Interviewer: The target is the antibiotic biosynthesis monooxygenase from Lautropia dentalis: MENPALAGDRTMAPGHGRYHNAFFPPPHSGASMSKPVHLFVTLQAKPGQMEALQQAIAGLVAGSRQEAGCVSYNAAYADDGITAYIVEHWKDQAAVDFHNKTPHFIEGVKKLQEHSSNLQIHNVHWLD

The starting nanobody, numbered sequentially along its chain, is: EVQLVESGGGLVQAGGSLRLSCVASGIAVSGRLMAWYRQPPGNERDWVATIVDGGTSYADSVKGRFTVSRDNAKNTLYLQMNSLEPEDTATYYCWDFRQNIWGQGTLVTVSS

Backbone model:
């Protein structure tokens, strides 16, 4: 009964999955379990800048998908002609930390900031 | 546990200067991608400046007038704002990309 997307999450017990006590260190990922990171990004293009925003997102998608720690990195555009979404799945926080130091991330985020308004990034937990 | 607290806002005459501070706790500001955003009254939050390991960047509307910097020993991000214009009136927010957290903001009012 193995689903690759589901099997990775059921192997570790609750109780170490969040930092509800500020004095406990985060769970260590090196022994057996990495905690996946899921990010949901929403953004709206500034007037007249949707093409530039799409180009910036395309560069981020291409670069991010080459990273060993990237499970998936997908973008979508709403029918309103100004709204975009990025849905990211990383193996663990170490993968995100590496991603944040890459040239495509640094340049890509600068361009997202230049060409968008209302940029929002959420750390999310998907329902099964 | 991770917090960003902005301060240094206030009322200033056009042409004046202010320095905003963002004190971080629960994270070290060193080496991180951090930014300033602002929300003018009745408008959406808009990007102002970003600092990352290796450089800074600015929105066109503030380039040459604003400077973002950080002091790792004080765990603080700064925004130096010079030659202020009434259009710079806004609540200014500090943001950390990795934690995706915002401060509560500090109001800057520029009077003509």
């Amino acid at each position: 009964m193995e689903n690759p997307a589901l099997a990775g999450d059921r192997t570790m017990a609750p109780g170490h999955g969040r930092y509800h006590n500020a004095f406990f260190p985060p769970p260590h990922s090196g022994a057996s379990m990495s905690k996946p990171v899921h990010l949901f990004v929403t953004l709206q293009a500034k007037p007249g800048q949707m093409e530039a925003l799409q180009q910036a997102i395309a560069g981020l998608v291409a670069g991010s998908r080459q990273e060993a720690g990237c499970v998936s990195y997908n973008a979508a555009y709403a029918d309103d002609g100004i709204t975009a979404y990025i849905v990211e799945h990383w193996k663990d926080q170490a993968a995100v930390d590496f991603h944040n130091k890459t040239p495509h991330f640094i340049e890509g985020v600068k361009k997202l900031q230049e060409h968008s308004s209302n940029l929002q990034i959420h750390n999310v937990h998907w329902l099964d | 546990e991770v917090q960003l607290v902005e301060s240094g806002g206030g009322l200033v005459q056009a042409g004046g200067s202010l320095r905003l501070s963002c004190v971080a706790s629960g994270i070290a500001v060193s080496g991180r991608l951090m930014a300033w955003y602002r929300q003018p009254p009745g408008n959406e939050r808009d990007w102002v400046a970003t600092i990352v390991d290796g450089g800074t960047s600015y929105a066109d509307s503030v380039k040459g007038r604003f400077t973002v910097s950080r002091d790792n020993a004080k765990n603080t991000l700064y925004l130096q704002m010079n030659s202020l214009e009434p259009e710079d009136t806004a609540t200014y927010y500090c943001w950390d990309f990795r934690q995706n957290i915002w401060g509560q903001g500090t109001l800057v009012t520029v009077s003509s």

Designer: All structures and binding outcomes here are computed rather than measured.

Interviewer: Is predicted binding impaired by Phe97Leu, in the binder's CDR3?

Designer: Not at all; it's enhanced. Phenylalanine lies against the target's Asn100, Phe105, Val109 and Ile121. Leucine keeps only Phe105 and Ile121, and the pose shifts. It still suits that hydrophobic pair, but the contacts alone don't explain the gain. This variant becomes the baseline.

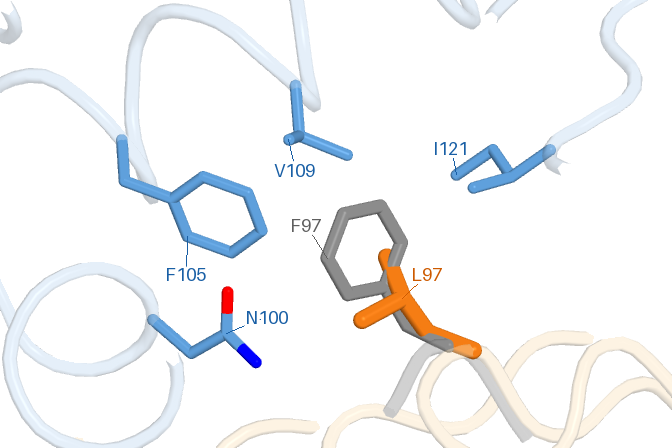
Phe97Leu, with the old side chain in gray, the new one in orange, and target Asn100, Phe105, Val109 and Ile121 in blue. Throughout, dashed lines are the polar contacts of just the one model drawn; some don't hold up in repeat predictions, and the text doesn't count them.

Interviewer: Is the Ser57Glu variant predicted to bind worse than the baseline?

Designer: Yes, worse. This CDR2 serine rests against the target's Lys110, and glutamate keeps that contact while adding a salt bridge. The pose moves, though, and an exposed charge pair may not repay the cost of shedding water. Serine stays.

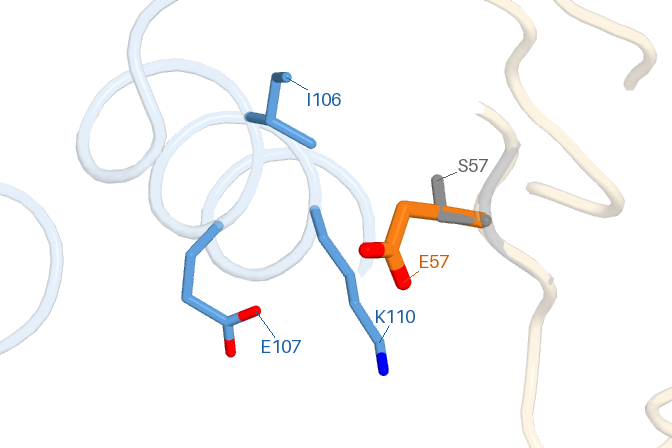
Ser57Glu beside target Ile106, Glu107 and Lys110, with the old binder laid onto the new pose.

Interviewer: How would you rate Thr50Arg: helps, hurts, or neutral?

Designer: It hurts badly in the prediction. Thr50, in CDR2, hydrogen-bonds to the target's Gln113. With arginine, no reliable complex emerges. A long, positive side chain probably can't fit where a short hydroxyl meets the helix, so threonine remains.

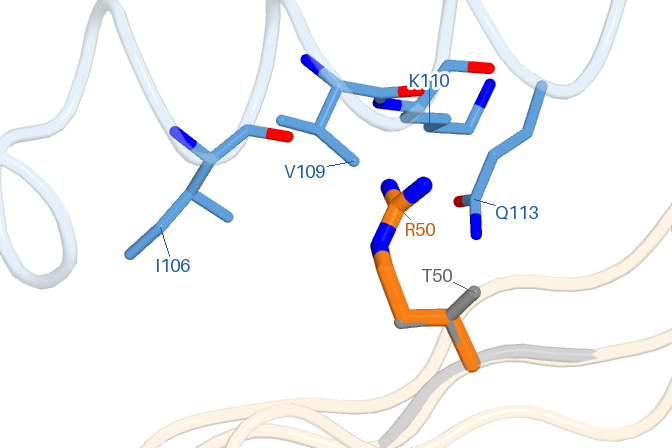
Thr50Arg laid onto the earlier pose, with target Ile106, Val109, Lys110 and Gln113.

Interviewer: True or false: the Leu97Asn variant and the baseline should bind about equally.

Designer: False; the variant is predicted to bind worse. Leucine sits against the target's Phe105 and Ile121, whereas asparagine only grazes Ile121 in a shifted pose. The two are similar in size, which suggests that a polar amide is a poor partner for this greasy patch. Leucine stays.

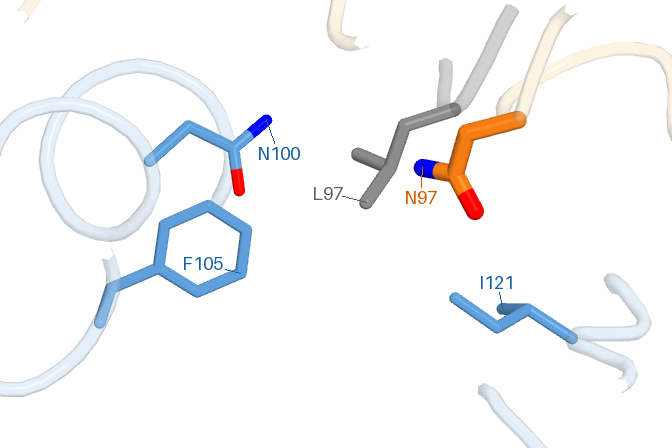
Leu97Asn near target Asn100, Phe105 and Ile121.

Interviewer: Does Leu97Tyr impair binding in the model?

Designer: No, it's preserved. The pose adjusts, and tyrosine covers the target's Phe105 and Ile121 just as leucine does. The position evidently has room for a ring, so small size is unlikely to be leucine's whole advantage over phenylalanine. With no clear gain, the baseline is unchanged.

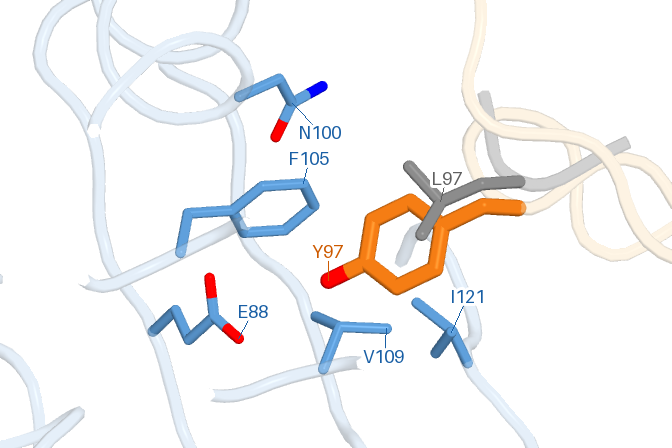
Leu97Tyr among target Glu88, Asn100, Phe105, Val109 and Ile121.

Interviewer: Is the Trp95Phe variant expected to be a worse binder than the baseline?

Designer: No, it's predicted to be far better. This CDR3 residue hardly reaches the target either way: tryptophan brushes Gln113, and phenylalanine brushes Leu119. But the pose shifts, and the binder's Asn100 gains a hydrogen bond to the target's His122. Meanwhile, binder Val52 leaves target Ile106, and binder Arg98 loses its salt bridge to target Asp97. My inference is that removing bulk lets CDR3 settle better along the target's strand. This is the new baseline.

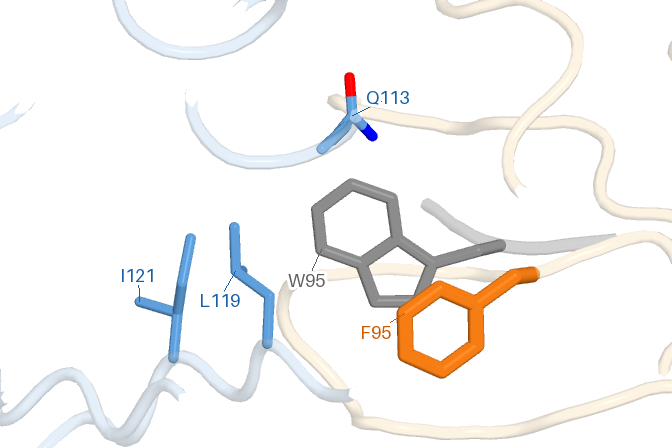
Trp95Phe with target Gln113, Leu119 and Ile121.

Interviewer: Does Arg98Gln/Asn100Phe help, hurt, or make no difference?

Designer: It hurts predicted binding severely. In CDR3, Arg98 only skims the target's Ile121 and Asn123. The binder's Asn100 does more, lying against Gln120 and hydrogen-bonding to His122 and the backbone of Ile121. The variant has no convincing pose. Phenylalanine's ring can't supply those bonds, a plausible cause, but this pair doesn't separate the mutations. Neither is kept.

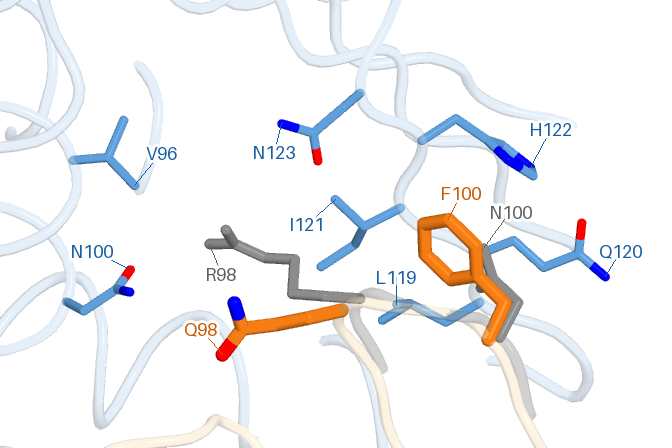
Arg98Gln/Asn100Phe laid onto the earlier pose, with target residues including Gln120, Ile121, His122 and Asn123.

Interviewer: Suppose I claim that Gly54Thr/Asn100Pro binds about as well as the baseline. True or false?

Designer: False; it's modelled as far worse. Gly54, in CDR2, lightly touches the target's Asn100, Lys101 and Ile106, while threonine makes no consistent contact. Proline at binder position 100 rests on the target's Gln120 and His122 but loses both of asparagine's hydrogen bonds. Binder Leu97 picks up contact with target Leu119 and a backbone-to-backbone bond with Ile121, apparently too little to compensate. Either mutation could contribute, and both are dropped.

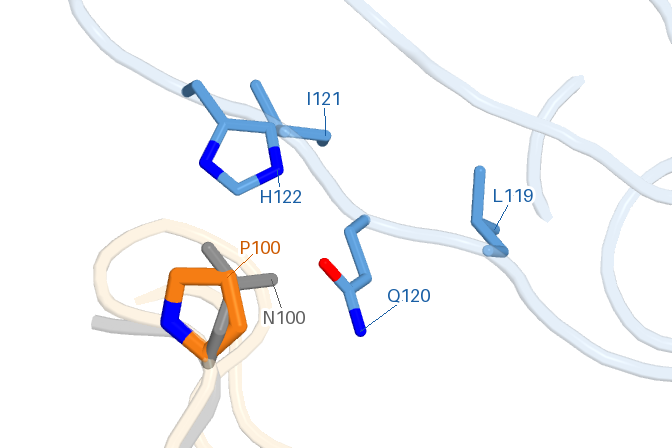
Asn100Pro beside target Leu119, Gln120, Ile121 and His122.

Interviewer: Is computed binding weakened by Leu33Val/Asn100His?

Designer: Yes, greatly. At CDR1 position 33, valine meets the target's Phe105 as leucine does, and binder Val52 regains target Ile106. Histidine at 100 lies against the target's Gln120 and His122 without asparagine's hydrogen bonds. That hints that polarity is insufficient without the right geometry, although valine may share the blame. The baseline stands.

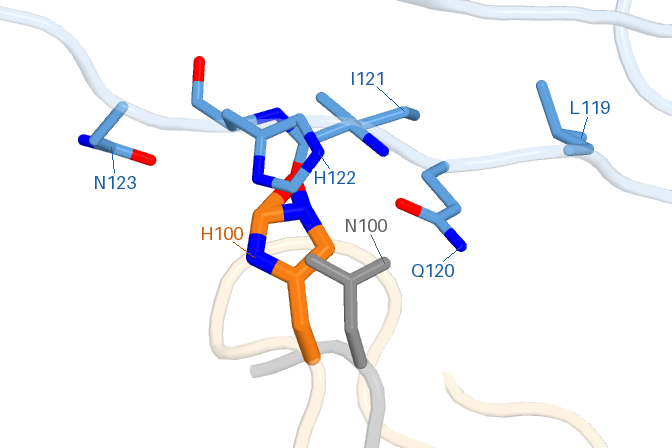
Asn100His beside target Leu119, Gln120, Ile121, His122 and Asn123.

Interviewer: Is the Gly55Gln variant predicted to fall below the baseline?

Designer: Yes, it's worse. This CDR2 glycine scarcely reaches the target's Ile106, and glutamine makes fuller contact with it, so the contacts don't account for the loss. Perhaps the loop needs a backbone shape that glycine adopts more easily. Glycine stays.

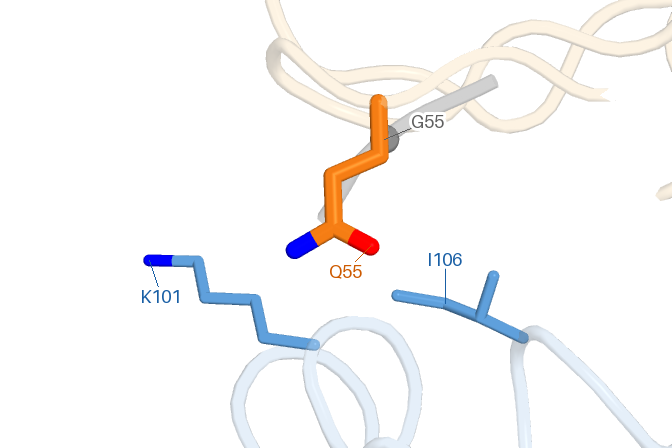
Gly55Gln near target Lys101 and Ile106.

Interviewer: What's your rating of Asp53His: helpful, harmful, or neutral?

Designer: Harmful, according to the prediction. Both side chains at this CDR2 position lie against the target's Lys101. Aspartate forms no salt bridge there, but its negative charge may still complement the lysine in a way that a mostly neutral histidine can't. Aspartate is retained.

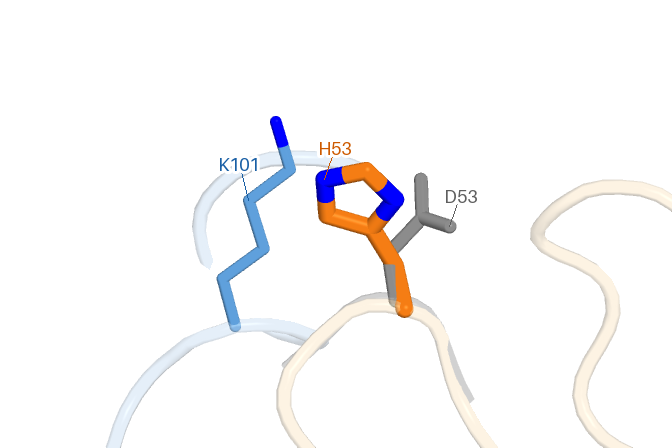
Asp53His next to target Lys101.

Interviewer: The Arg98Leu variant and the baseline are about equal in predicted binding. Is that true?

Designer: No; the variant comes out worse. Arginine grazes the target's Ile121 and Asn123, and leucine grazes only Ile121. Such a small change in contact explains little. Arginine's charge or reach may matter even without a salt bridge, and it stays.

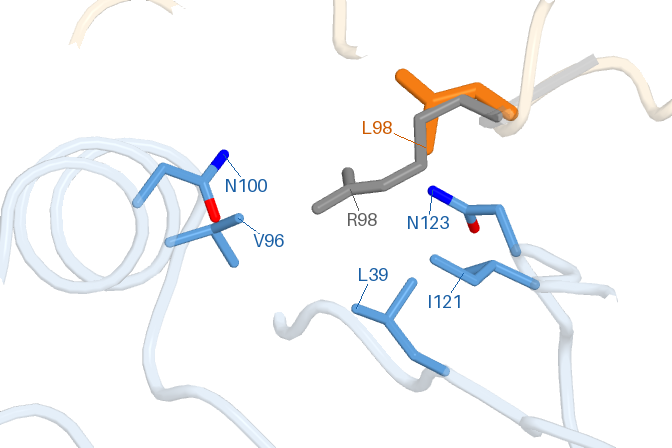
Arg98Leu with target Leu39, Val96, Asn100, Ile121 and Asn123.

Interviewer: Does Leu33Val on its own impair predicted binding?

Designer: Yes, it does. The contact with target Phe105 persists, and binder Val52 again picks up target Ile106, but the shorter valine may fill the space beside the ring less well. The loss is smaller than with Leu33Val/Asn100His, which suggests that histidine adds its own penalty. Leu33 remains.

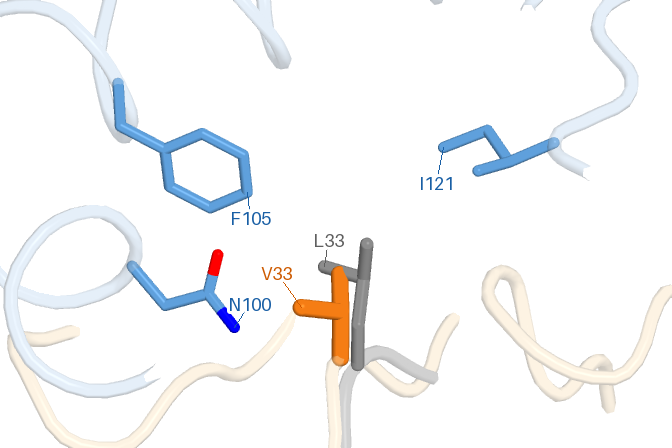
Leu33Val near target Asn100, Phe105 and Ile121.

Interviewer: Is the Phe95Met variant modelled as a weaker binder than the baseline?

Designer: No, they're comparable. Methionine, like phenylalanine, just brushes the target's Leu119. An aromatic ring therefore seems unnecessary, which fits the idea that this position prefers something hydrophobic and less bulky than tryptophan. The baseline keeps phenylalanine.

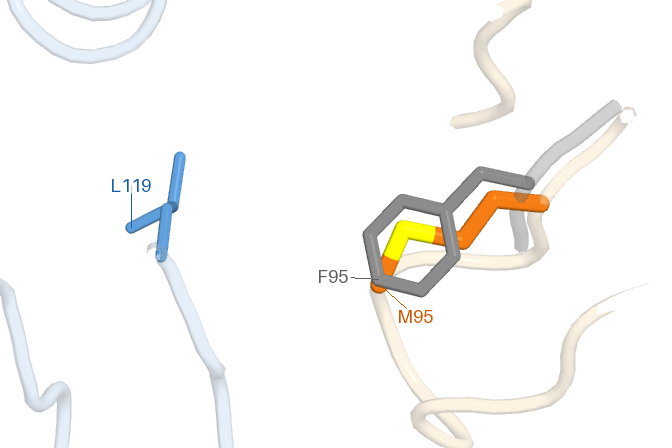
Phe95Met beside target Leu119.

Interviewer: Where does Tyr58Met/Leu97Tyr fall: helps, hurts, or neutral?

Designer: It helps predicted binding. At CDR2 position 58, tyrosine and methionine both make only glancing contact with the target's Lys110. At 97, leucine by now rests only on target Ile121, while tyrosine covers Leu119 and Ile121 and hydrogen-bonds to Gln113. A ring with a polar tip suits that mixed surface. Still, Leu97Tyr alone is neutral in the Trp95 background, so I can't tell whether the gain comes from tyrosine in the newer pose, from methionine, or from both. Both enter the baseline.

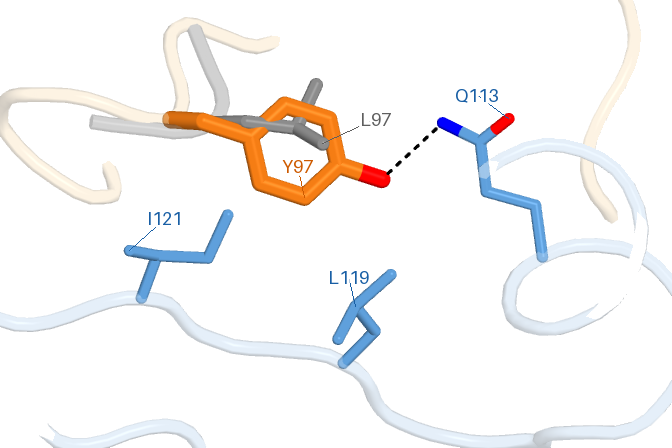
Leu97Tyr with target Gln113, Leu119 and Ile121.

Interviewer: True or false: Asn100Phe alone leaves predicted binding about level with the baseline.

Designer: False; it's far worse. The binder's asparagine still lies against target Gln120 and bonds to His122 and the Ile121 backbone. With phenylalanine, no dependable pose is found. This mutation is sufficient by itself for a large loss, supporting the view that the small amide anchors CDR3 to the strand. Asparagine stays.

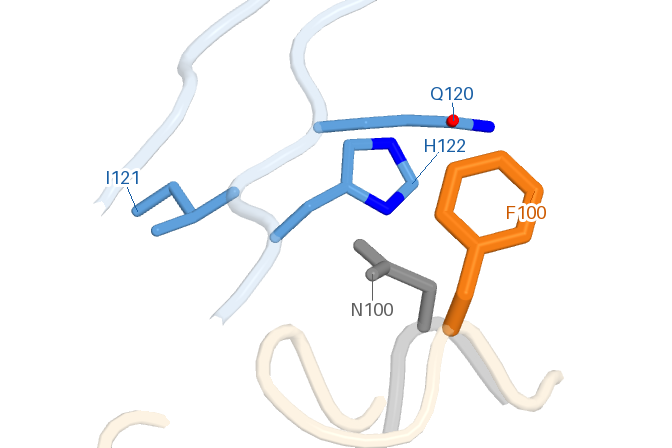
Asn100Phe laid onto the earlier pose, with target Gln120, Ile121 and His122.

Interviewer: Is binding expected to suffer with Arg98Ser/Asn100Phe?

Designer: Yes, heavily. In the baseline, Arg98 lightly touches the target's Gln93 and Asn123, and binder Asn100 holds its bonds to the strand. The variant can't be placed with any confidence. Since Asn100Phe does that alone, all we learn about serine is that it offers no rescue. Both are discarded.

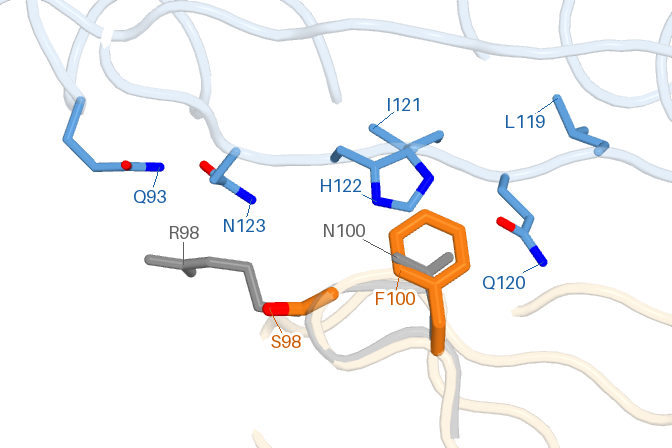
Arg98Ser/Asn100Phe laid onto the earlier pose, with target Gln93 and the stretch from Leu119 to Asn123.

Interviewer: Is the Leu33Thr/Tyr97Glu variant worse than the baseline in the predictions?

Designer: Yes, far worse. Leu33 normally meets the target's Phe105, while Tyr97 covers Leu119 and Ile121 and bonds to Gln113. The variant yields no trustworthy complex. Putting a hydroxyl and a charge against that largely hydrophobic surface is probably costly, though their shares can't be separated. Neither is carried forward.

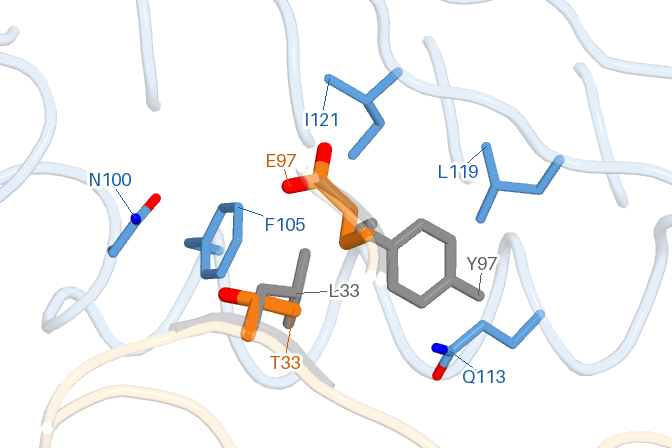
Leu33Thr/Tyr97Glu laid onto the earlier pose, with target Asn100, Phe105, Gln113, Leu119 and Ile121.

Interviewer: Which design comes out best overall?

Designer: The one carrying Tyr58Met/Trp95Phe/Phe97Tyr relative to the start. It has a confidently modelled interface and is predicted to bind far better than the starting nanobody.

Its sequence is: EVQLVESGGGLVQAGGSLRLSCVASGIAVSGRLMAWYRQPPGNERDWVATIVDGGTSMADSVKGRFTVSRDNAKNTLYLQMNSLEPEDTATYYCFDYRQNIWGQGTLVTVSS

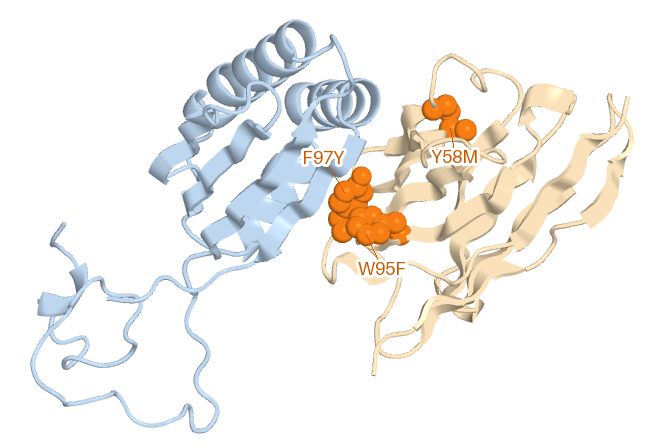
The whole final complex, with the target in pale blue, the binder in pale orange, and side chains that differ from the start as orange spheres.

Interviewer: What does this target want from a binder?

Designer: The predictions favor hydrogen bonds to its strand alongside hydrophobic cover. Asparagine at binder position 100 bonds to the target's His122 and Ile121 backbone, and every variant replacing it fares far worse. Leucine at 33 suits target Phe105. Position 97 favors leucine or tyrosine against target Ile121, with tyrosine also reaching Leu119 and Gln113 in the final pose. At 95, phenylalanine or methionine is preferred to tryptophan.

Along the target's helices, they favor keeping the binder's short polar residues: Thr50 at Gln113, Ser57 at Lys110 and Asp53 at Lys101. Binder Gly55 and Arg98 are also worth keeping despite their light contacts. The framework contributes too, though no variant tests it: Trp47 lies against the target's Lys110, Gln113 and Glu114, while Asp46 and Asp60 form salt bridges to target Lys46 and Lys110, respectively.

The predictions argue against arginine at binder position 50, a shorter side chain at 33, and a small polar one at 97. They also caution against choosing a mutation just because it adds a contact, since both the new salt bridge at 57 and the fuller packing at 55 come with weaker predicted binding.